A Nanobody on a Helix and Strand of a Bacterial Dehydratase: A Study in Side-Chain Replacement

The target is a putative pterin-4-alpha-carbinolamine dehydratase from Bacteria, and the binder is a nanobody, a single antibody domain that makes contact mainly through three loops, CDR1, CDR2 and CDR3. The site poses a mixed chemical problem. A helix and a neighboring strand offer leucine, isoleucine and valine side chains, which favor nonpolar partners, while asparagine, glutamate, histidine and lysine lie among and around them. A binder has to cover the greasy surface without leaving polar groups poorly matched. Structures and binding effects alike were computed, not measured; they are plausible, but remain predictions.

Target sequence: MKRLSERAFEKLNNASKALKNNEVLEYLHQLDNWIIAKEGETSQLHKSYKFKNFIEALEFTNRIGAIAEEYNHHPAILTEWGKVEVRWWTHSVGGLHLNDFIMAEKSDGLLR

Starting nanobody sequence: EVQLVESGGGLVQAGGSLRLSCVASGITERPLIMAWYRQPPGNERDWVATIFDEDTLSADSVKGRFTVSRDNAKNTLYLQMNSLEPEDTATYYCWDQERQIWGQGTLVTVSS

Structure prediction before any mutation:
């Protein structure tokens, strides 16, 4: 299986499907400290990032927003003093798609 | 509060078998993803096997020899270890991926 850094963001269509569990596990293994959590019946990628204060948390939130707009793929973001929680999933497939893992890796990249 | 307790470790001859158990207590919802990790003496903790719902994935070093499974009625994760080798000597840990909690570990020593 190719590394996430070598994969391009895919344009979704009617044939796009949620990843199989073994594919999810393979991609999850390539990420740093991301978890799979359910919201209702929908599996989502989730990570919490820590920061020194609210200003730094808000700056990171805006950087996540910028890549979300660039790729037209949008996460849920919760911003608190010293903490940002990010959740990625693909609504049209009702779960997780390769794109979500690509966005998770790009999210971590914003700190480098 | 959820806790994970491993058991079944011990001293075993090379070529032997051992079955590890990990009992989850305080659970209100079944964990979606659980895993086994191991830490050989003086080394970093290495992934061994993961169960995601009914699907499993194992590290290449243990594929065909170790089998992860679980009993949802007992909230217990198992690791069946066959054809043990001295290199399998390690402290084995249970991991709940969503809750990011570890058990305290059970020591497996494989003598030559």

Residues are numbered sequentially along each chain, not by an antibody scheme. In the starting model, the binder's CDR2 lay over the target helix, with Phe52 on Asn21, Val24 and Leu25, and Leu57 on Leu25 and Glu26. CDR3 reached the loop and strand, where Gln97 met Leu28, Trp34, Ile35 and Ile36. From CDR1, Leu32 touched Lys38, and Ile33 touched Leu25 and Ile36. Each step below was made on the best design so far, which at first was this starting nanobody.

Step 1. Binding to the target after p.Asp55Ala in CDR2: improved, tentatively, and the replacement was carried forward. Asp55 had packed on the target's Asn21 and hydrogen-bonded to it. Ala55 gave up that bond but packed on both Asn21 and Asn22. Several contacts elsewhere were also lost, so the gain did not come from a larger interface. A likely reason is that a small, uncharged side chain avoids the cost of partly burying a charge.

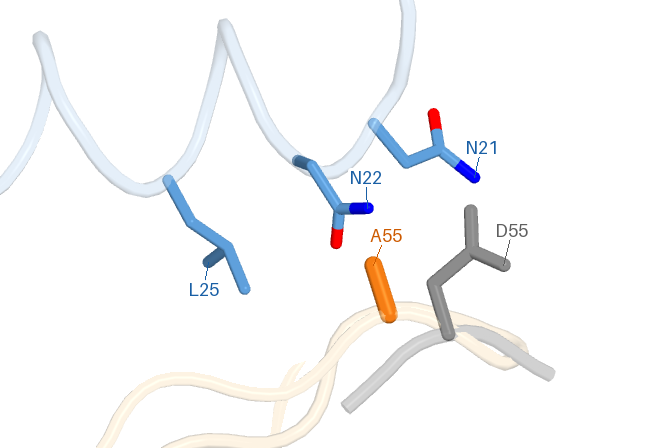
Close-up of p.Asp55Ala near target residues Asn21, Asn22 and Leu25, with the old side chain gray, the new one orange and the target blue. Throughout, dashed lines are the polar contacts of just the one model drawn; the text follows the consensus of the predictions, so the two can differ.

Step 2. The replacement p.Gln97Asn in CDR3 was predicted to be neutral for binding, so Gln97 stayed. Both side chains packed on the target's Ile35 and hydrogen-bonded to the backbone of Ile36. In the asparagine model, the binder's Glu98 also gained contact with Ala37, and Gln100 with Ile35, without a predicted benefit. Asparagine is shorter but carries the same amide group, which probably explains the similar result.

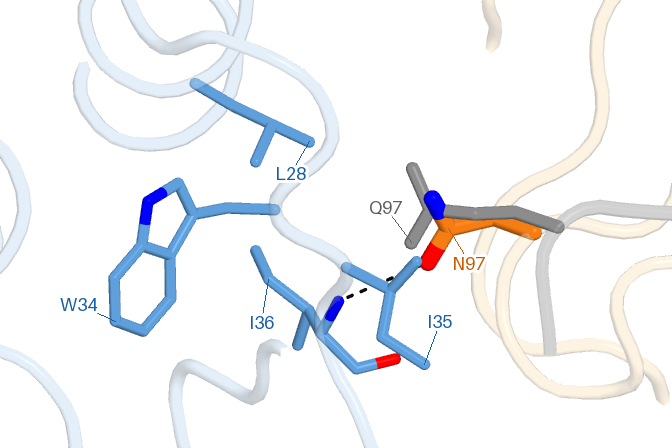
Close-up of p.Gln97Asn near target residues Leu28, Trp34, Ile35 and Ile36.

Step 3. Against the target, the p.Gln97His form was expected to perform better than the best design so far, and it took that place. His97 kept the hydrogen bond to the backbone of Ile36 and the packing on Ile35, and added contact with Leu28 and Ile36. The gains at Glu98 and Gln100 matched those seen with asparagine, so they do not set histidine apart. Its aromatic ring probably does, by covering more nonpolar surface while still offering a polar group.

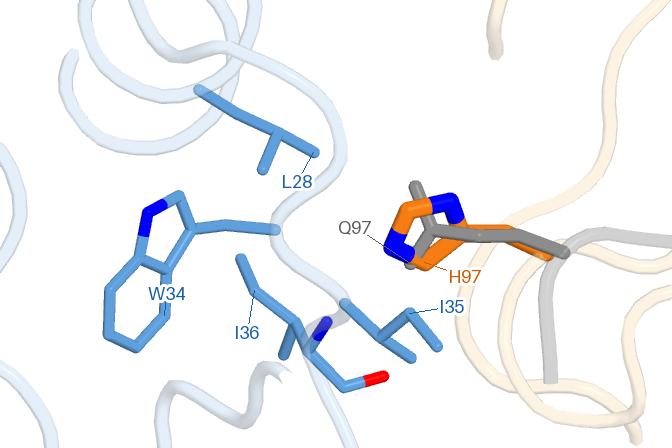
Close-up of p.Gln97His near target residues Leu28, Trp34, Ile35 and Ile36.

Step 4. Introducing p.Phe52Ser in CDR2 was predicted to lower binding to the target by a large margin, and Phe52 was kept. The phenylalanine had packed on Asn21, Val24 and Leu25 of the target helix. With serine, the modelled complex no longer settled into a reliable arrangement, so no new contacts can be described. Serine is small and polar, and probably could not replace the nonpolar surface that the ring had supplied.

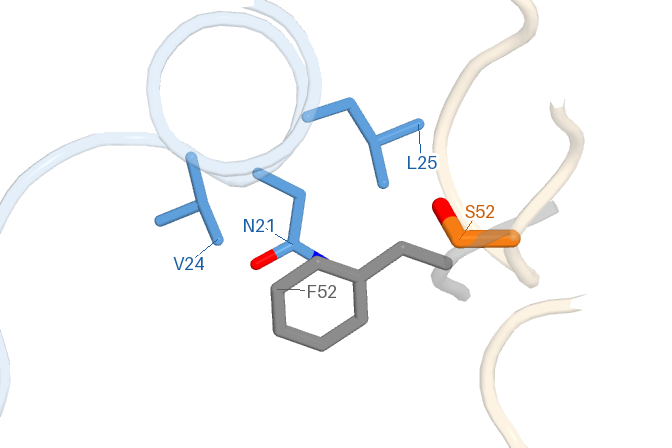
Close-up of p.Phe52Ser near target residues Asn21, Val24 and Leu25.

Step 5. Swapping in p.Phe52Tyr and p.Asp53Glu, both in CDR2, was predicted to leave the binder an equally good binder of the target; the pair was not carried forward. Tyr52 packed on the same Asn21, Val24 and Leu25 as the phenylalanine. Asp53 had hydrogen-bonded to Asn21, whereas Glu53 only packed on it. The binder's Thr50 gained contact with Leu25. Both replacements were conservative, one keeping the aromatic ring and the other the negative charge, which fits the small net effect.

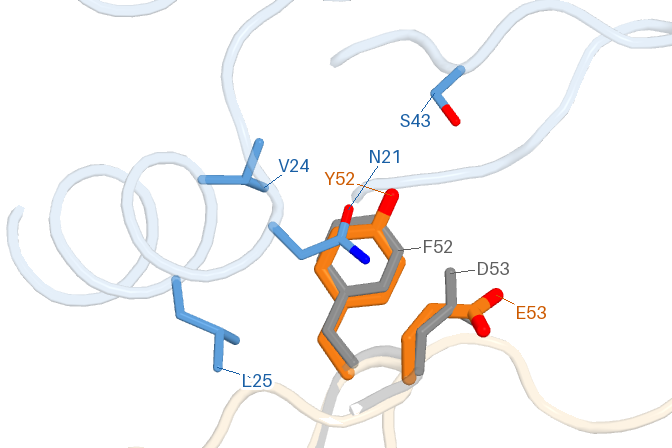
Close-up of p.Phe52Tyr and p.Asp53Glu near target residues Asn21, Val24, Leu25 and Ser43.

Step 6. Binding to the target after p.Leu32Ile in CDR1 and p.Phe52Tyr in CDR2: reduced, tentatively, and neither was kept. Leu32 had packed on the target's Lys38, but Ile32 made only marginal contact with it. Tyr52 held all the helix contacts of Phe52, and Thr50 again met Leu25, while Glu98 lost Ala37. The weakened contact at position 32 is a possible cause, though the pair alone cannot settle which replacement was responsible.

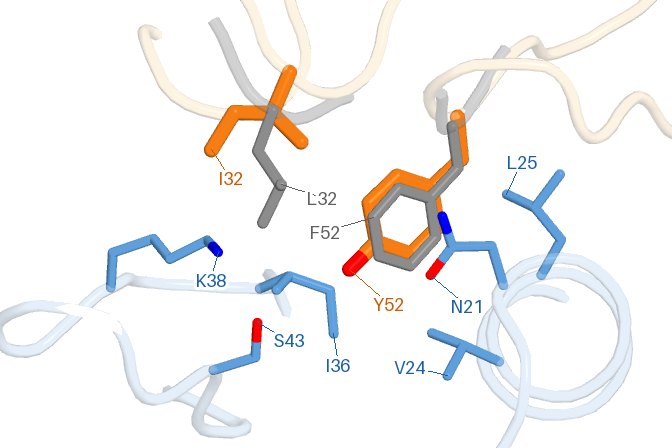
Close-up of p.Phe52Tyr and p.Leu32Ile near target residues Asn21, Val24, Leu25, Ile36 and Lys38.

Step 7. The combination of p.Leu32Phe, p.Phe52Ser, p.Glu54Arg and p.Thr56Ile was predicted to be highly unfavorable for binding, and the best design so far stood. Before the change, Leu32 lay on Lys38 and Phe52 on the helix, while Glu54 and Thr56 made only slight contact, the first with Asn21 and the second with Asn22 and Leu25. The new model gave no dependable placement for any of the four. Serine at position 52 had already been predicted to do great harm alone, which may suffice as an explanation; the other three cannot be judged here.

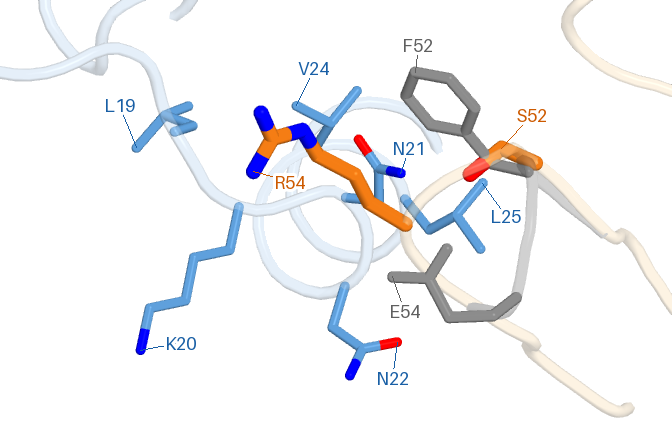
Close-up of p.Glu54Arg and p.Phe52Ser, laid onto the earlier design's pose, near target residues Asn21, Asn22, Val24 and Leu25.

Step 8. Against the target, the p.Phe52Tyr form, now tested alone, was expected to perform on a par with the best design so far, and Phe52 remained. Tyrosine packed on Asn21, Val24 and Leu25 as before, and Thr50 again gained Leu25. The shared aromatic ring probably accounts for the match, with the added hydroxyl making little difference. This result also shifts suspicion for the loss in step 6 toward p.Leu32Ile.

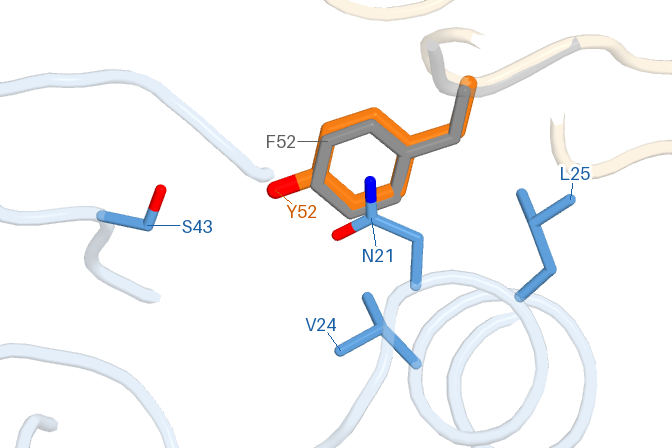
Close-up of p.Phe52Tyr near target residues Asn21, Val24, Leu25 and Ser43.

Step 9. Introducing p.Pro31Ala, p.Phe52Tyr, p.Asp53Glu and p.Gln100Arg together was predicted to raise binding to the target, and all four were carried forward. Position 31 made no steady contact before or after. Tyr52 kept the helix contacts, and Glu53 packed on Asn21 in place of the aspartate's hydrogen bond. In CDR3, Gln100 had packed on Ile35; Arg100 instead packed on Asn33 and hydrogen-bonded to both its side chain and its backbone. Nearby, Glu54 gained a hydrogen bond to Asn21, and His97 moved its bond from the backbone of Ile36 to that of Trp34, losing Leu28. The changes at 52 and 53 had been neutral as a pair, so polar Arg100 beside polar Asn33 is the likelier source of the gain, though it was not isolated.

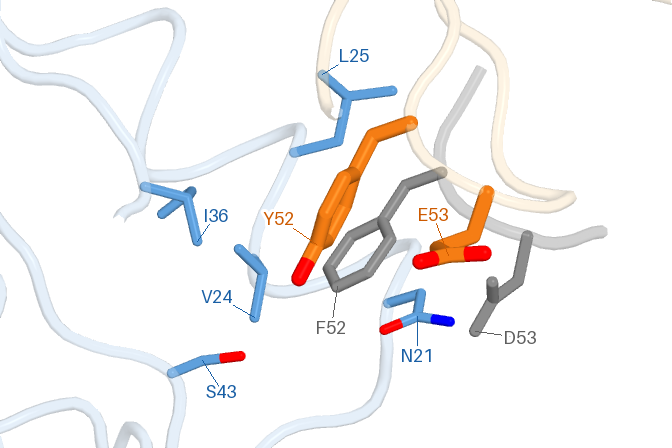
Close-up of p.Phe52Tyr and p.Asp53Glu near target residues Asn21, Val24, Leu25 and Ile36.

Step 10. Swapping in p.Thr50Ala, p.Tyr52Phe, p.Leu57Tyr and p.Arg100Tyr was predicted to leave a much weaker binder of the target, and none was kept. Yet Ala50 still packed on Leu25, Phe52 on Asn21, Val24 and Leu25, and Tyr57 on Leu25, Glu26 and His29, as their predecessors had. Tyr100 kept the bond to the backbone of Asn33 and gained Ile35, but lost the bond to the Asn33 side chain. Glu54 also lost its bond to Asn21, while Glu53 gained one. These contacts do not explain so large a drop, and no single replacement can be blamed.

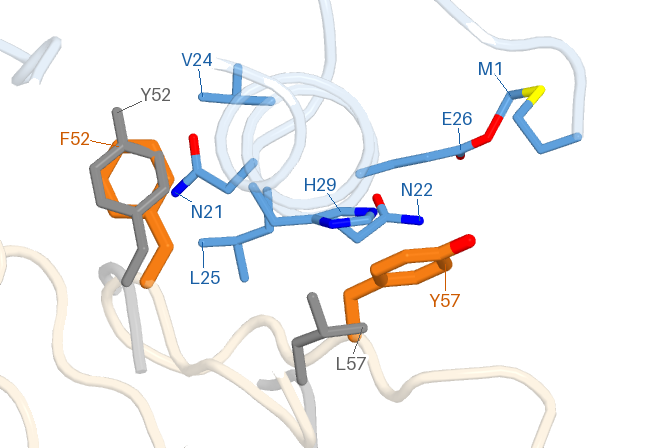
Close-up of p.Tyr52Phe and p.Leu57Tyr near target residues Asn21, Val24, Leu25, Glu26 and His29.

Step 11. Binding to the target after p.Leu57Arg in CDR2: greatly reduced, tentatively, and Leu57 was retained. On paper, the arginine looked well placed. It kept the packing on Leu25, Glu26 and His29, and added a salt bridge with Glu26 and a hydrogen bond to His29. The only listed loss was the packing of Arg100 on Asn33. One possible reason is that placing a charged group against Leu25 costs more than the new polar contacts return.

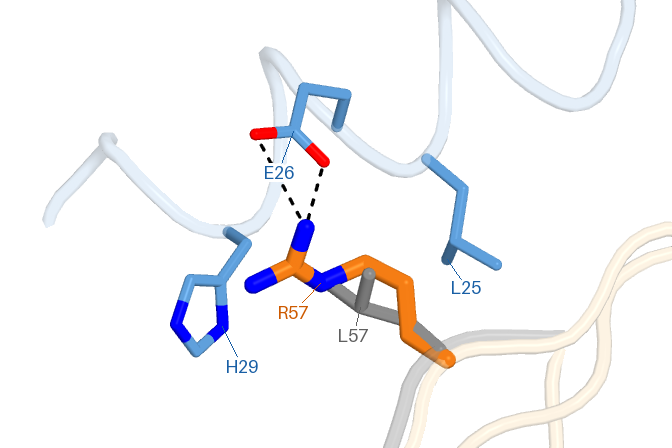
Close-up of p.Leu57Arg near target residues Leu25, Glu26 and His29.

Step 12. The pair p.Ala55Pro and p.Leu57Met, both in CDR2, was predicted to be strongly unfavorable for binding, and it was set aside. Pro55 still packed on Asn21 and Asn22, and Met57 on Leu25, Glu26 and His29. The losses lay with their neighbors: Glu53 no longer packed on Asn21, Glu54 lost its hydrogen bond there, and Leu32 left Ile36. Those changes agree with the direction of the result but hardly account for its size, and the two replacements were not separated.

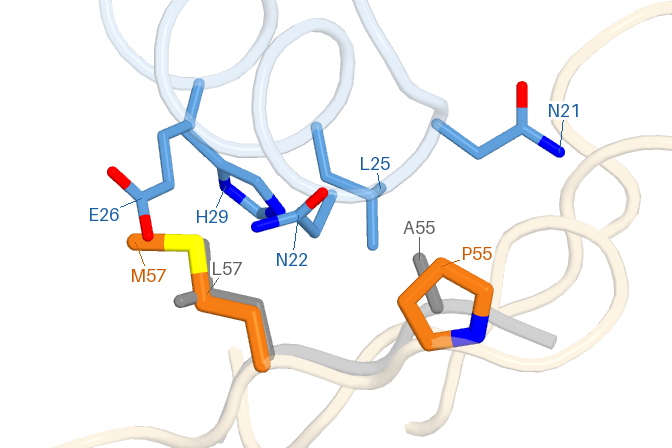
Close-up of p.Leu57Met and p.Ala55Pro near target residues Asn21, Asn22, Leu25, Glu26 and His29.

Step 13. Against the target, the form with p.Leu32Met, p.Ile33Ser, p.Tyr52Ser and p.Leu57Ile was expected to perform far worse than the best design so far, which was left unchanged. Leu32 and Ile33 had both packed on Ile36, Tyr52 on the helix, and Leu57 on Leu25, Glu26 and His29. None of the new side chains could be placed with confidence. Serine at 52 again removed a large aromatic surface, a plausible main cause, but the other three may have contributed.

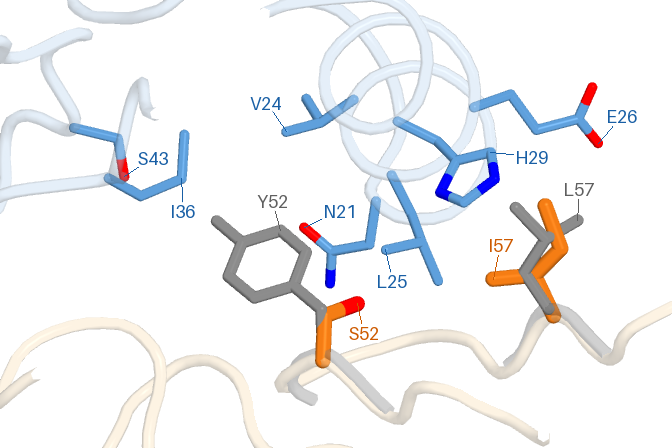
Close-up of p.Tyr52Ser and p.Leu57Ile, laid onto the earlier design's pose, near target residues Asn21, Val24, Leu25, Glu26 and His29.

Step 14. Introducing p.Ile33Thr in CDR1 and p.Glu53Leu in CDR2 was predicted to raise binding to the target, and both were carried forward. Ile33 had packed on Ile36, while Thr33 made only slight contact with Leu28. Leu53 packed on Asn21 just as Glu53 had, and the binder's Ala55 gained contact with Leu25. Removing a negative charge at position 53 may have helped, but the pair was not split, so neither replacement can claim the gain.

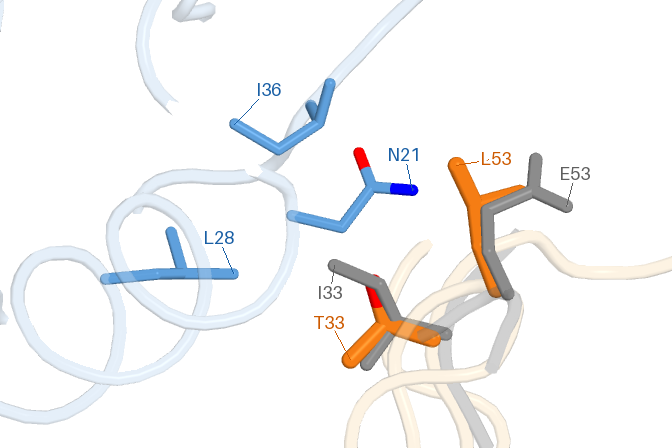
Close-up of p.Ile33Thr and p.Glu53Leu near target residues Asn21, Leu28 and Ile36.

Step 15. Swapping in p.Tyr52Ile and p.His97Asn was predicted to leave a far weaker binder of the target, and both original residues stayed. Tyr52 had by now packed on Asn21, Val24, Leu25 and Ile36, and His97 had packed on Ile35 and hydrogen-bonded to the backbone of Trp34. Neither new side chain had a trustworthy position. Isoleucine is nonpolar but has no aromatic ring, and asparagine lacks one too, so the loss of both rings is a reasonable, though unseparated, explanation.

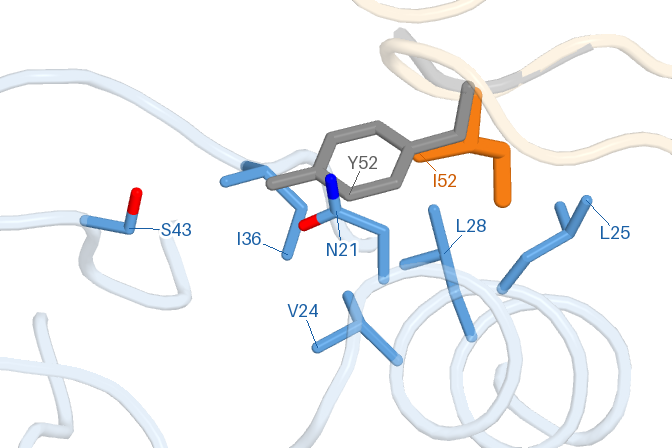
Close-up of p.Tyr52Ile, laid onto the earlier design's pose, near target residues Asn21, Val24, Leu25, Leu28 and Ile36.

Step 16. Binding to the target after p.Glu54Pro in CDR2: greatly reduced, tentatively, and Glu54 was kept. This glutamate had packed on Asn21 and hydrogen-bonded to it. With proline, the modelled interface lost its definition, and no replacement contacts could be read. Proline's side chain has no polar group with which to restore the bond to Asn21, which probably contributed to the loss.

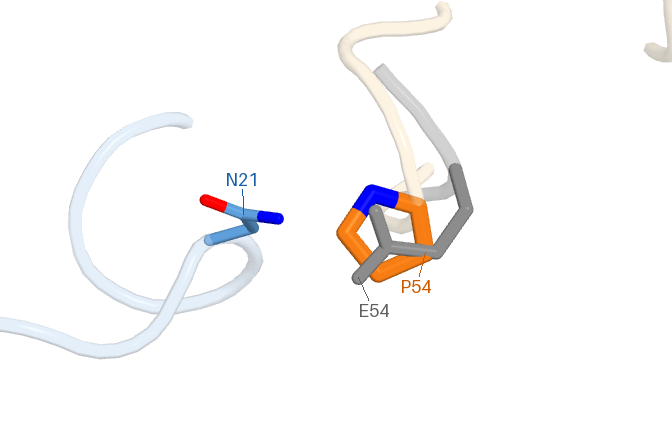
Close-up of p.Glu54Pro, laid onto the earlier design's pose, near target residue Asn21.

The best design overall was the one reached in step 14, predicted to bind far better than the starting nanobody. It differs from the start by p.Pro31Ala, p.Ile33Thr, p.Phe52Tyr, p.Asp53Leu, p.Asp55Ala, p.Gln97His and p.Gln100Arg, and its interface was modelled with confidence.

Final nanobody sequence: EVQLVESGGGLVQAGGSLRLSCVASGITERALTMAWYRQPPGNERDWVATIYLEATLSADSVKGRFTVSRDNAKNTLYLQMNSLEPEDTATYYCWDHERRIWGQGTLVTVSS

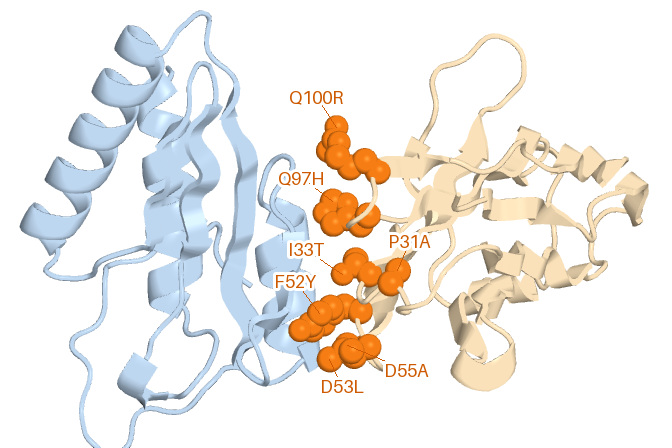
The whole final complex, with the target pale blue, the binder pale orange and the side chains that differ from the start shown as orange spheres.

What this target wants from a binder, as far as the predictions show, is a CDR2 that covers the helix and a CDR3 that meets the loop and strand. Position 52 carries much of the interface. The predictions favor an aromatic side chain there, over Asn21, Val24 and Leu25; phenylalanine and tyrosine were interchangeable when compared directly, while serine failed alone and isoleucine failed in company. Position 57 favors leucine against Leu25, Glu26 and His29. Arginine was predicted to be very poor there despite its added polar contacts, and tyrosine, methionine and isoleucine appeared only in combinations that fared badly.

Around Asn21, the predictions favor keeping Glu54 and avoiding proline in its place. They favor small, uncharged alanine over aspartate at position 55, and allow leucine at 53, though that change was tested only alongside threonine at 33. In CDR3, histidine at 97 was favored over glutamine for its mix of ring and polar group, and arginine at 100 looks useful beside Asn33, with its share of the gain still unproven. In CDR1, leucine at 32 is the safer choice, since every design that replaced it was predicted to be worse, always alongside other changes. The broader lesson is that added contacts were an unreliable guide: a new salt bridge came with a large predicted loss, and a lost hydrogen bond with a predicted gain. A side chain's size, charge and aromatic character deserve as much weight as the number of partners it touches.